# Editing a Nanobody against a Pseudomonadota Toxin

The target is a toxin from Pseudomonadota, and the binder is a nanobody. The structures and the effects on binding described here are all computed from models, and no experiment has tested them.

Target sequence: MPASKRLRISGPARTDLAAIGKYTEREWGADQKRKYLDCIRQCLKSLAQNPALGMHRDDIDQGLKSHPVERHMIFYRESVNEIVIVRILHQSMDVEVNGARS

Starting binder sequence: EVQLLESGGGLVQPGGSLRLSCAASGRASSISAYGWFRQAPGKGREFVATIAVGIPYTYYGDSVKGRFTISRDNSKNTAYLQMNSLRAEDTAVYYCAAAVKVRLYPTRPESYDYWGQGTQVTVSS

Folding the sequences together gives this model.
Amino acid sequence: MPASKRLRISGPARTDLAAIGKYTEREWGADQKRKYLDCIRQCLKSLAQNPALGMHRDDIDQGLKSHPVERHMIFYRESVNEIVIVRILHQSMDVEVNGARS
Amino acid sequence: EVQLLESGGGLVQPGGSLRLSCAASGRASSISAYGWFRQAPGKGREFVATIAVGIPYTYYGDSVKGRFTISRDNSKNTAYLQMNSLRAEDTAVYYCAAAVKVRLYPTRPESYDYWGQGTQVTVSS
Repeated sequence: MPASKRLRISGPARTDLAAIGKYTEREWGADQKRKYLDCIRQCLKSLAQNPALGMHRDDIDQGLKSHPVERHMIFYRESVNEIVIVRILHQSMDVEVNGARS
Repeated sequence: EVQLLESGGGLVQPGGSLRLSCAASGRASSISAYGWFRQAPGKGREFVATIAVGIPYTYYGDSVKGRFTISRDNSKNTAYLQMNSLRAEDTAVYYCAAAVKVRLYPTRPESYDYWGQGTQVTVSS
């Protein structure tokens, strides 16, 4: 079994996590914020251990993968030694397809 | 169809402040996020800041973090950029941009569907 890949969280994804935390705390309190973010954190760790778990999302951007966690979708890329978390977006969000190219 | 109009640019001394406005019209209710970009002579457009509509999401470029603040007035379809502690390297044409779908890459100009004409900011002693 290959070792877990390095987990890197992009700036926009860090901001996504902060926004999720603020919203969850406002709506359901600090205990639910902690539980929800812990759930996301565990899912990120699982993806670093097995990046093949995600769905291919070349329809959005070449080489992109996605994987659900609770009410959110993790978007990430895999390279030889790391996975990069690109965004963590609510499942209801309509992500721009093929709009990343100009 | 969304139209964006920037205002508030001008000449300011180093260390000074300016507030830029971006008024959206047309189908402005369709906007999911506003962005600010800037372009100095001979350079490409540099990401400055973005703010999402409806969620508490703001994100800043490294060169302006801590000095600039992006905000919105929900009732006016208007985004703002408060620029404090201005430096000579902040001299540029500042463009407002808007996206109608959630952006995968919010720092890329290609993620924005509509653009304003720009407003000049000049920081000079």

Residues are numbered sequentially along each chain.

## 1. P106W and E110F

Both edits fall in the binder's CDR3 loop. P106 rests against the target's P12, while E110 has no steady partner on the target. The edits put a large aromatic ring at each position.

The modeled complex suggests that P106W with E110F, versus the best design so far, loosens binding to the target by a wide margin. The starting design stays in place. The model cannot settle on a placement for either new side chain, so there are no new contacts to read. Crowding from two bulky rings is a plausible cause, though the pair cannot be separated.

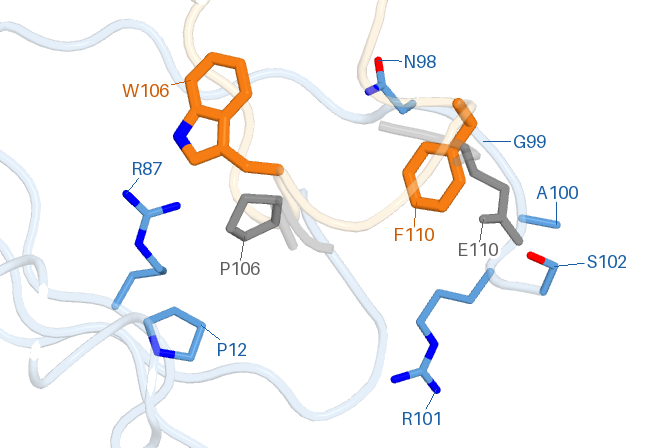
The edits P106W and E110F near target residues P12, R87, N98 and G99, with old side chains in gray, new ones in orange and the target in blue. Throughout, dashed lines are the polar contacts of just the one model drawn; the discussion ignores those that don't recur across predictions.

## 2. Y57N and P106D

Y57 sits in CDR2. Its side chain hydrogen-bonds to the backbone of the target's P12, and its ring lies against T15 and D16. P106, in CDR3, again touches P12. The edits bring in a small polar side chain at 57 and an acid at 106.

If Y57N and P106D were made, binding of this binder to the target would probably be badly compromised. Neither edit is kept. The new contacts cannot be modeled with confidence. N57 is probably too small to replace the broad surface of the tyrosine ring, but P106D may share the blame.

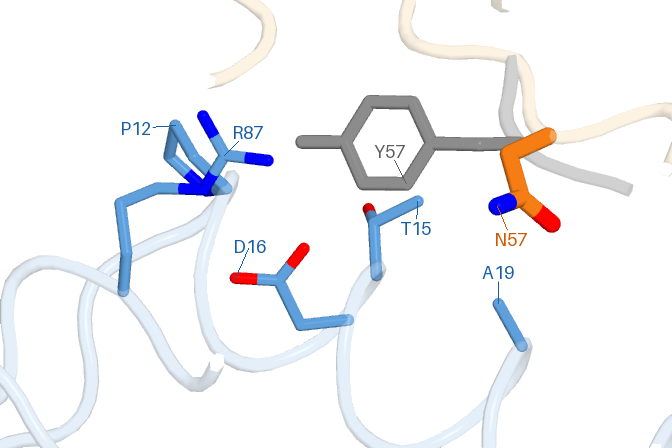
The edit Y57N laid onto the earlier design's pose, near target residues P12, T15, D16 and A19.

## 3. Y59Q and L104D

Y59, also in CDR2, covers the target's G11, P12 and T15. L104, in CDR3, nestles among L64, F75, V86, R87 and V95, a largely greasy patch. The edits replace the first with a polar, ringless side chain and the second with an acid.

Y59Q with L104D: a much worse binder, by prediction. The best design so far is still the starting one. No reliable placement emerges for Q59 or D104. A likely reason is that a charged group is costly to bury among greasy side chains, with the lost ring at 59 a possible second cost.

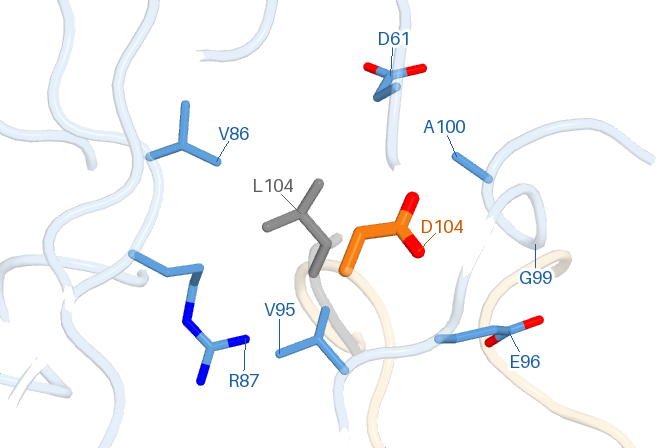
The edit L104D laid onto the earlier design's pose, near target residues V86, R87, V95 and E96.

## 4. L104I and P106M

The same greasy patch around L104 is involved here, along with P106 and its contact to P12. L104I keeps the side chain's size and greasiness but changes its branching. P106M swaps a compact, rigid residue for a long, flexible one.

Under L104I and P106M, the interface with the target is predicted to become far weaker. Both edits are dropped. The model offers no trustworthy contacts for either residue. Since both newcomers are greasy, polarity cannot explain the result; side-chain shape may matter, but the contacts do not show how.

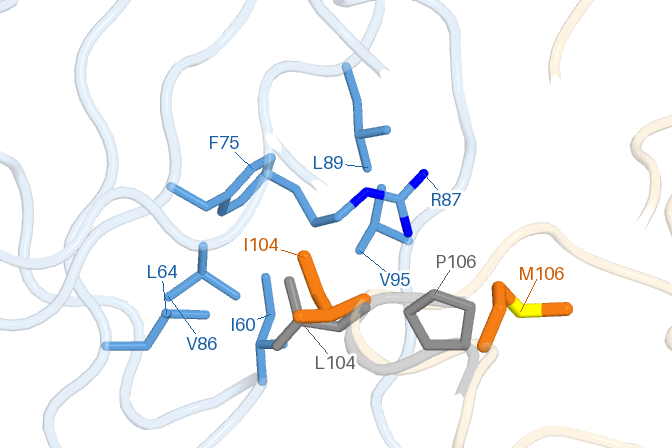
The edits L104I and P106M near target residues L64, F75, V86, R87 and V95.

## 5. P106F and E110T

P106 still touches only P12, and E110 still lacks a steady partner. The edits place an aromatic ring at 106 and a small, uncharged hydroxyl side chain at 110.

Judged against the best design so far, the hold of the P106F and E110T variant on the target is predicted to be firmer. Both edits are carried forward. F106 now reaches R87 as well as P12. T110 hydrogen-bonds to N98, and its backbone pairs with that of G99. The wider ring and the new polar contact could each contribute, and nothing here separates them. One backbone bond, between V102 and the target's D94, is lost along the way.

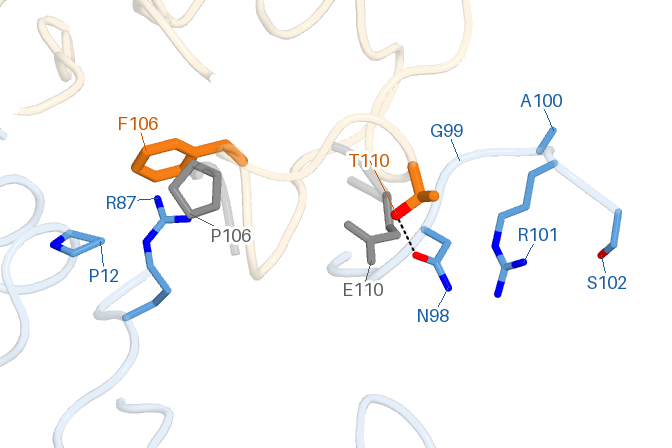
The edits P106F and E110T near target residues P12, R87, N98 and G99.

## 6. Y57L and S111G

In the updated design, Y57 keeps its side-chain bond to the backbone of P12 and lies against T15, D16 and A19. S111, in CDR3, uses its side chain to hydrogen-bond to the backbone of V97. Y57L removes the ring and hydroxyl; S111G removes the side chain altogether.

It is the Y57L and S111G variant whose binding to the target is assessed here, and that binding is predicted to be far weaker than that of the best design so far. The edits are not kept. The modeled placement is too uncertain to yield contacts. Both edits take away a side-chain hydrogen bond, which is a reasonable suspect.

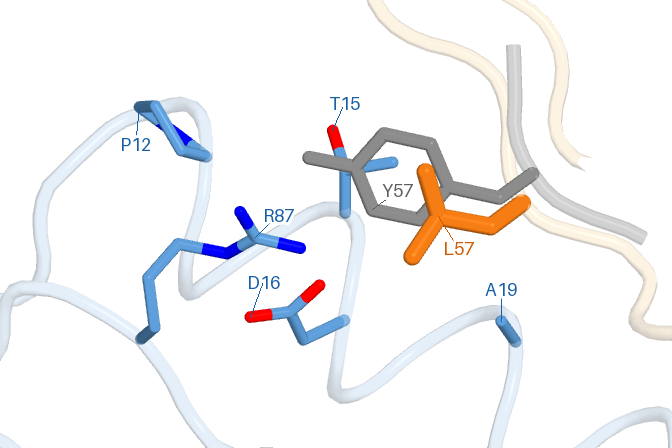
The edit Y57L near target residues P12, T15, D16 and A19.

## 7. T58S and D113G

T58, in CDR2, makes only marginal contact with T15. D113, in CDR3, hydrogen-bonds through its side chain to the backbone of A100. T58S trims one methyl group, and D113G strips away the acid.

The modeled complex suggests that T58S with D113G, versus the best design so far, loosens binding to the target. The earlier design remains the best. S58 keeps its faint contact with T15, while G113 has no steady partner. Elsewhere R103 gains a salt bridge with E96, but L104 loses its touch on V86 and a backbone bond with E96. The missing D113 bond is the likelier cause, since position 58 hardly changes.

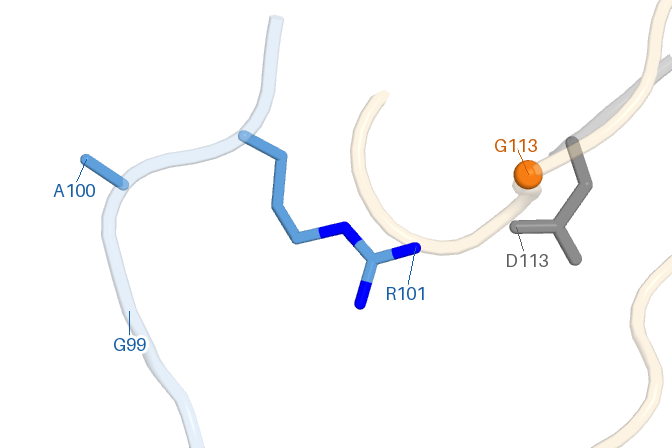
The edit D113G near target residues G99, A100 and R101.

## 8. V102I and Y105D

V102, in CDR3, fits against L89 and M93, and its backbone pairs with that of E96. Y105 hydrogen-bonds to D61 and R77 and touches V97. V102I adds a little greasy bulk, and Y105D trades an aromatic ring for a short acid.

If V102I and Y105D were made, binding of this binder to the target would probably be severely compromised. Both edits are set aside. The new contacts cannot be resolved. One plausible problem is that D105 brings a negative charge near the target's own acid, D61, while giving up the ring.

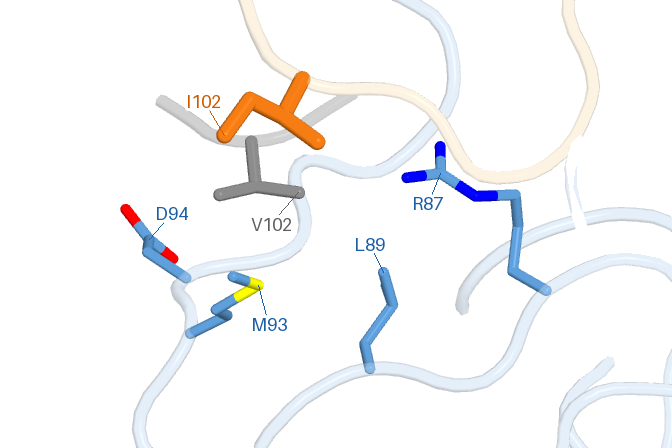
The edit V102I near target residues R87, L89, M93 and D94.

## 9. Y57F and L104M

Y57 bonds to the backbone of P12 and covers T15, D16 and A19. L104 fills the patch formed by L64, F75, V86, R87, V95 and V97, with its backbone bonded to R87 and E96. Y57F keeps the ring but drops the hydroxyl; L104M exchanges a branched greasy side chain for a longer, flexible one.

Y57F with L104M: a better binder, by prediction. Both edits join the best design so far. F57 still covers T15 and D16 but loses the bond to P12 and the contact with A19. M104 keeps every contact except V97. The contact list alone does not explain the gain; a flexible greasy side chain may simply fill the patch better.

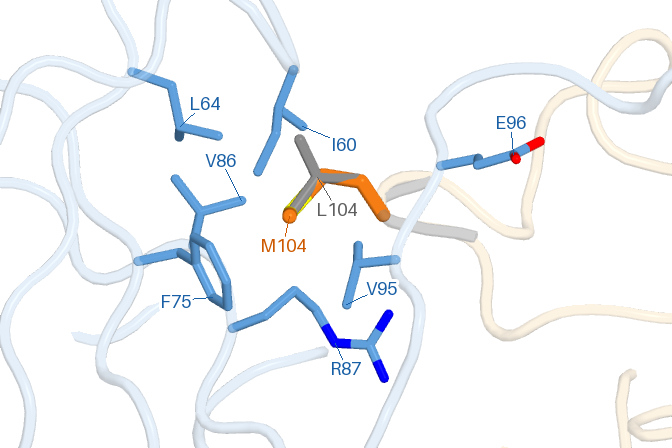
The edit L104M near target residues L64, F75, V86, R87 and V95.

## 10. Y59N and Y105W

Y59 covers G11, P12 and T15. Y105 hydrogen-bonds to D61 and R77 and lies against D61, V86 and V97. Y59N removes a ring, while Y105W installs a larger one without the tyrosine hydroxyl.

Under Y59N and Y105W, the interface with the target is predicted to become far weaker. Neither edit is retained. No dependable contacts can be read for the new residues. N59 offers much less surface, and W105 is bulkier and lacks the hydroxyl; either could be at fault.

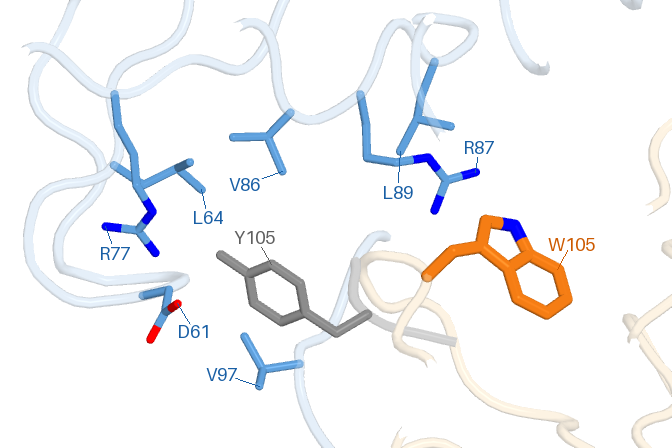
The edit Y105W laid onto the earlier design's pose, near target residues D61, R77, V86 and V97.

## 11. F57Y and T110E

F57 rests on T15 and D16. T110 hydrogen-bonds to N98, with its backbone paired to G99. These edits return both positions to their starting residues, leaving F106 and M104 in place.

Judged against the best design so far, the F57Y and T110E variant's predicted hold on the target is looser. F57 and T110 therefore stay. Y57 regains its bond to the backbone of P12 and its contact with A19, but E110 keeps only the backbone pairing with G99, and Y59 loses touch with T15. The regained bond apparently does not make up for the losses, with T110's lost bond to N98 a likely part of the cost.

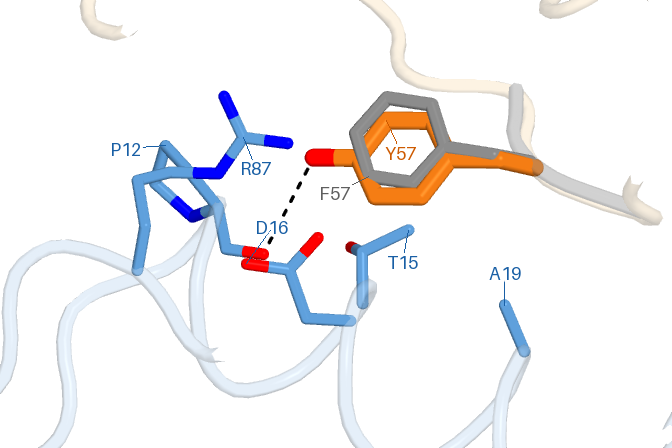
The edit F57Y near target residues P12, T15, D16 and A19.

## 12. Y59S and Y114H

Y59 still spreads over G11, P12 and T15. Y114, late in CDR3, has no steady contact with the target. Y59S leaves a tiny polar side chain, and Y114H exchanges one aromatic ring for a smaller, more polar one.

It is the Y59S and Y114H variant whose binding to the target is assessed here, and that binding is predicted to be far weaker than that of the best design so far. The design is left unchanged. The model does not place the new side chains reliably. Loss of the ring at 59 is the more likely cause, because Y114 has no steady contact to lose.

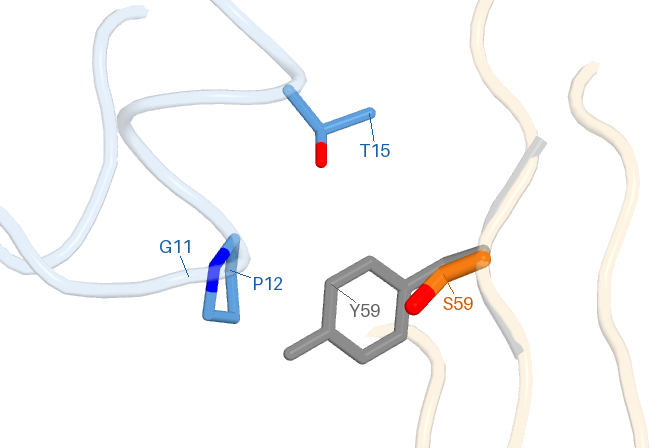
The edit Y59S laid onto the earlier design's pose, near target residues G11, P12 and T15.

## 13. P56I and R103L

P56, in CDR2, touches A19 and K22. R103, in CDR3, lies along E96 and N98, and its side chain hydrogen-bonds to the backbone of N98. Its own backbone bonds to R87. P56I introduces a flexible greasy side chain, and R103L removes a positive charge.

The modeled complex suggests that P56I with R103L, versus the best design so far, greatly loosens binding to the target. Both edits are rejected. I56 has only faint contact with A19 and R26. L103 keeps its backbone bond and its contact with E96 but loses N98. Nearby, K101 loses its salt bridge with E96, and M104 loses its backbone bonds. Leucine cannot supply arginine's charge or polar contacts, which probably accounts for some of the damage.

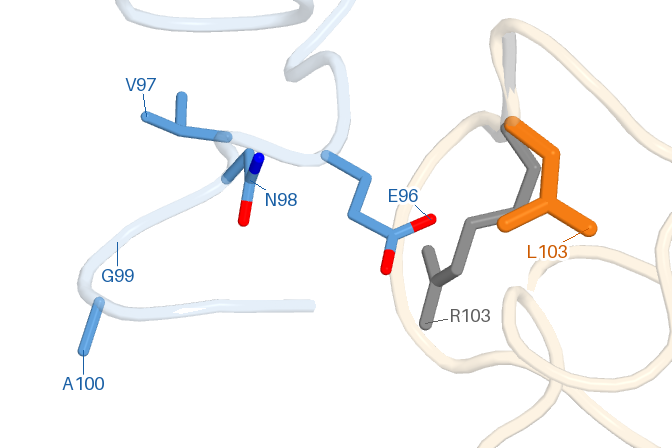
The edit R103L near target residues E96, V97, N98 and G99.

## 14. F57Y and Y59D

F57 rests on T15 and D16, beside Y59 on G11, P12 and T15. F57Y restores a hydroxyl to one ring; Y59D replaces the other ring with an acid.

If F57Y and Y59D were made, binding of this binder to the target would probably be compromised. The previous best carries on. The modeled binder shifts, and Y57 takes over the contacts with G11, P12 and T15, while D59 has no steady partner. P56 also leaves A19 and K22. One ring seems unable to do the work of two, a likely reason for the weaker prediction.

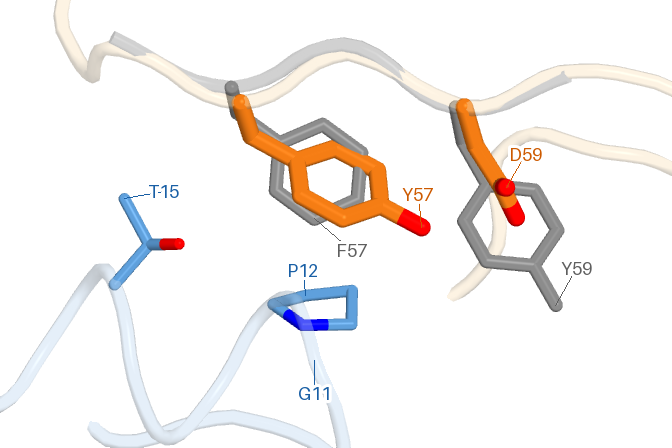
The edits F57Y and Y59D, with the old binder laid onto the new pose, near target residues G11, P12 and T15.

## 15. R103K and S111F

R103 lies along E96 and N98 and bonds through its side chain to the backbone of N98. S111 does likewise with the backbone of V97. R103K keeps the positive charge on a different side chain, and S111F replaces a small hydroxyl with a large ring.

R103K with S111F: a much worse binder, by prediction. R103 and S111 stay. The new contacts are too uncertain to describe. F111 cannot make serine's side-chain hydrogen bond and adds considerable bulk, so it is a reasonable suspect, though R103K may also contribute.

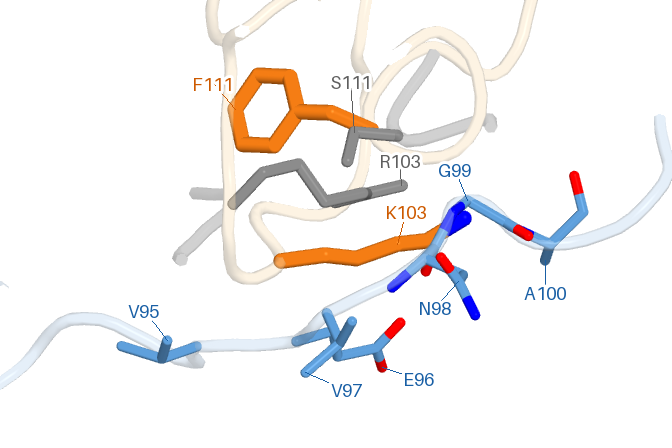
The edits R103K and S111F laid onto the earlier design's pose, near target residues E96, V97 and N98.

## 16. K101R and F106S

K101, in CDR3, forms salt bridges with the acids D94 and E96. F106 lies against P12 and R87. K101R preserves the charge, while F106S removes the ring.

Under K101R and F106S, the interface with the target is predicted to become far weaker. Neither edit goes forward. The model gives no firm contacts for the replacements. Serine is too small and polar to replace the phenylalanine surface, a likely factor, but the effect of K101R remains unknown.

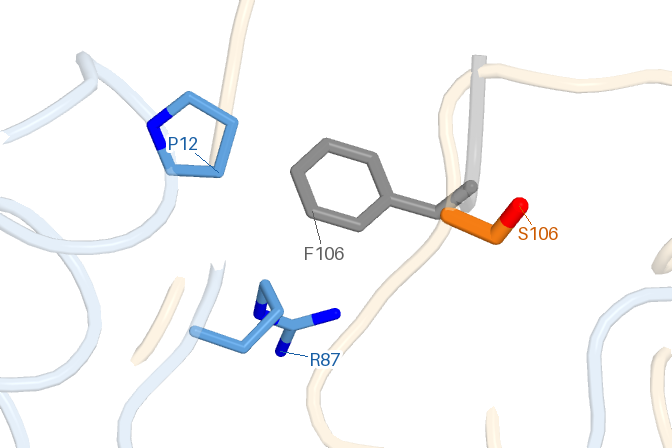
The edit F106S laid onto the earlier design's pose, near target residues P12 and R87.

## 17. Y59I and D113K

Y59 covers G11, P12 and T15, and D113 bonds through its side chain to the backbone of A100. Y59I stays greasy but loses the ring, and D113K reverses the charge.

Judged against the best design so far, the Y59I and D113K variant's predicted hold on the target is far looser. The edits are discarded. Neither new side chain can be placed with confidence. I59 lacks the flat ring, and K113 replaces an acid with a base; both are plausible causes.

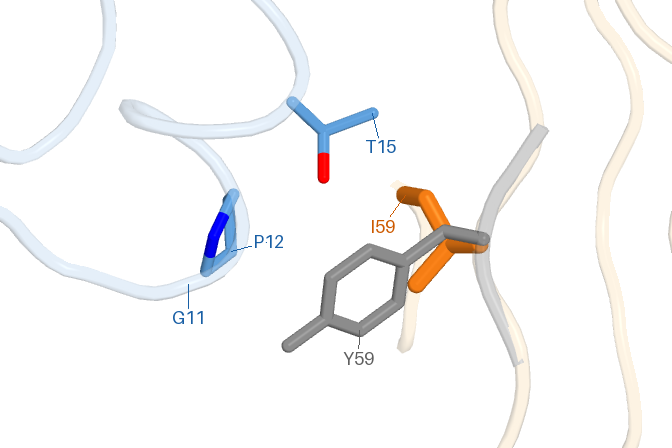
The edit Y59I laid onto the earlier design's pose, near target residues G11, P12 and T15.

## The overall best design

The overall best is the design reached in step 9. It differs from the start by Y57F, L104M, P106F and E110T, and its predicted improvement over the start is large. The modeled interface deserves moderate confidence.

Final binder sequence: EVQLLESGGGLVQPGGSLRLSCAASGRASSISAYGWFRQAPGKGREFVATIAVGIPFTYYGDSVKGRFTISRDNSKNTAYLQMNSLRAEDTAVYYCAAAVKVRMYFTRPTSYDYWGQGTQVTVSS

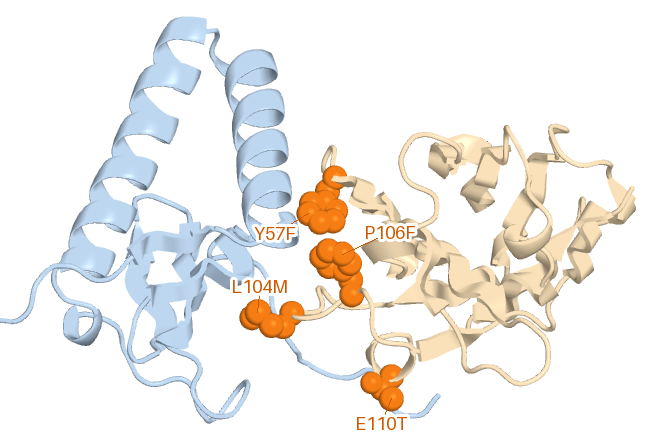
The whole final complex, with the target in pale blue, the binder in pale orange and the side chains that differ from the start as orange spheres.

## What this target wants from a binder

The predictions favor aromatic side chains over the helical surface around G11, P12, T15 and D16. Position 59 has the most consistent support: Q, N, S, D and I all accompany weaker predictions, so tyrosine is worth keeping, even though each was tried with a partner. At 57, phenylalanine belongs to the best design and tyrosine is workable, while N and L appear only in much weaker variants.

In CDR3, position 104 needs a greasy side chain for the patch around L64, F75, V86 and V95. Methionine is favored, an acid looks unsuitable, and isoleucine's poor showing warns that greasiness alone may not suffice. Position 105 favors tyrosine, which combines a ring with hydrogen bonds to D61 and R77. At 106, phenylalanine is favored beside P12 and R87, whereas W, D, M and S all appear in much weaker variants.

The rest of the loop relies on polar matches. K101 and R103 suit the target's acidic stretch at D94 and E96, and even swaps that kept the charge came with losses. T110, S111 and D113 supply hydrogen bonds to N98, V97 and A100, so the predictions advise against bulky, missing or oppositely charged side chains there. Because every step changes two residues, these position-by-position lessons remain inferences; single edits would test them more cleanly.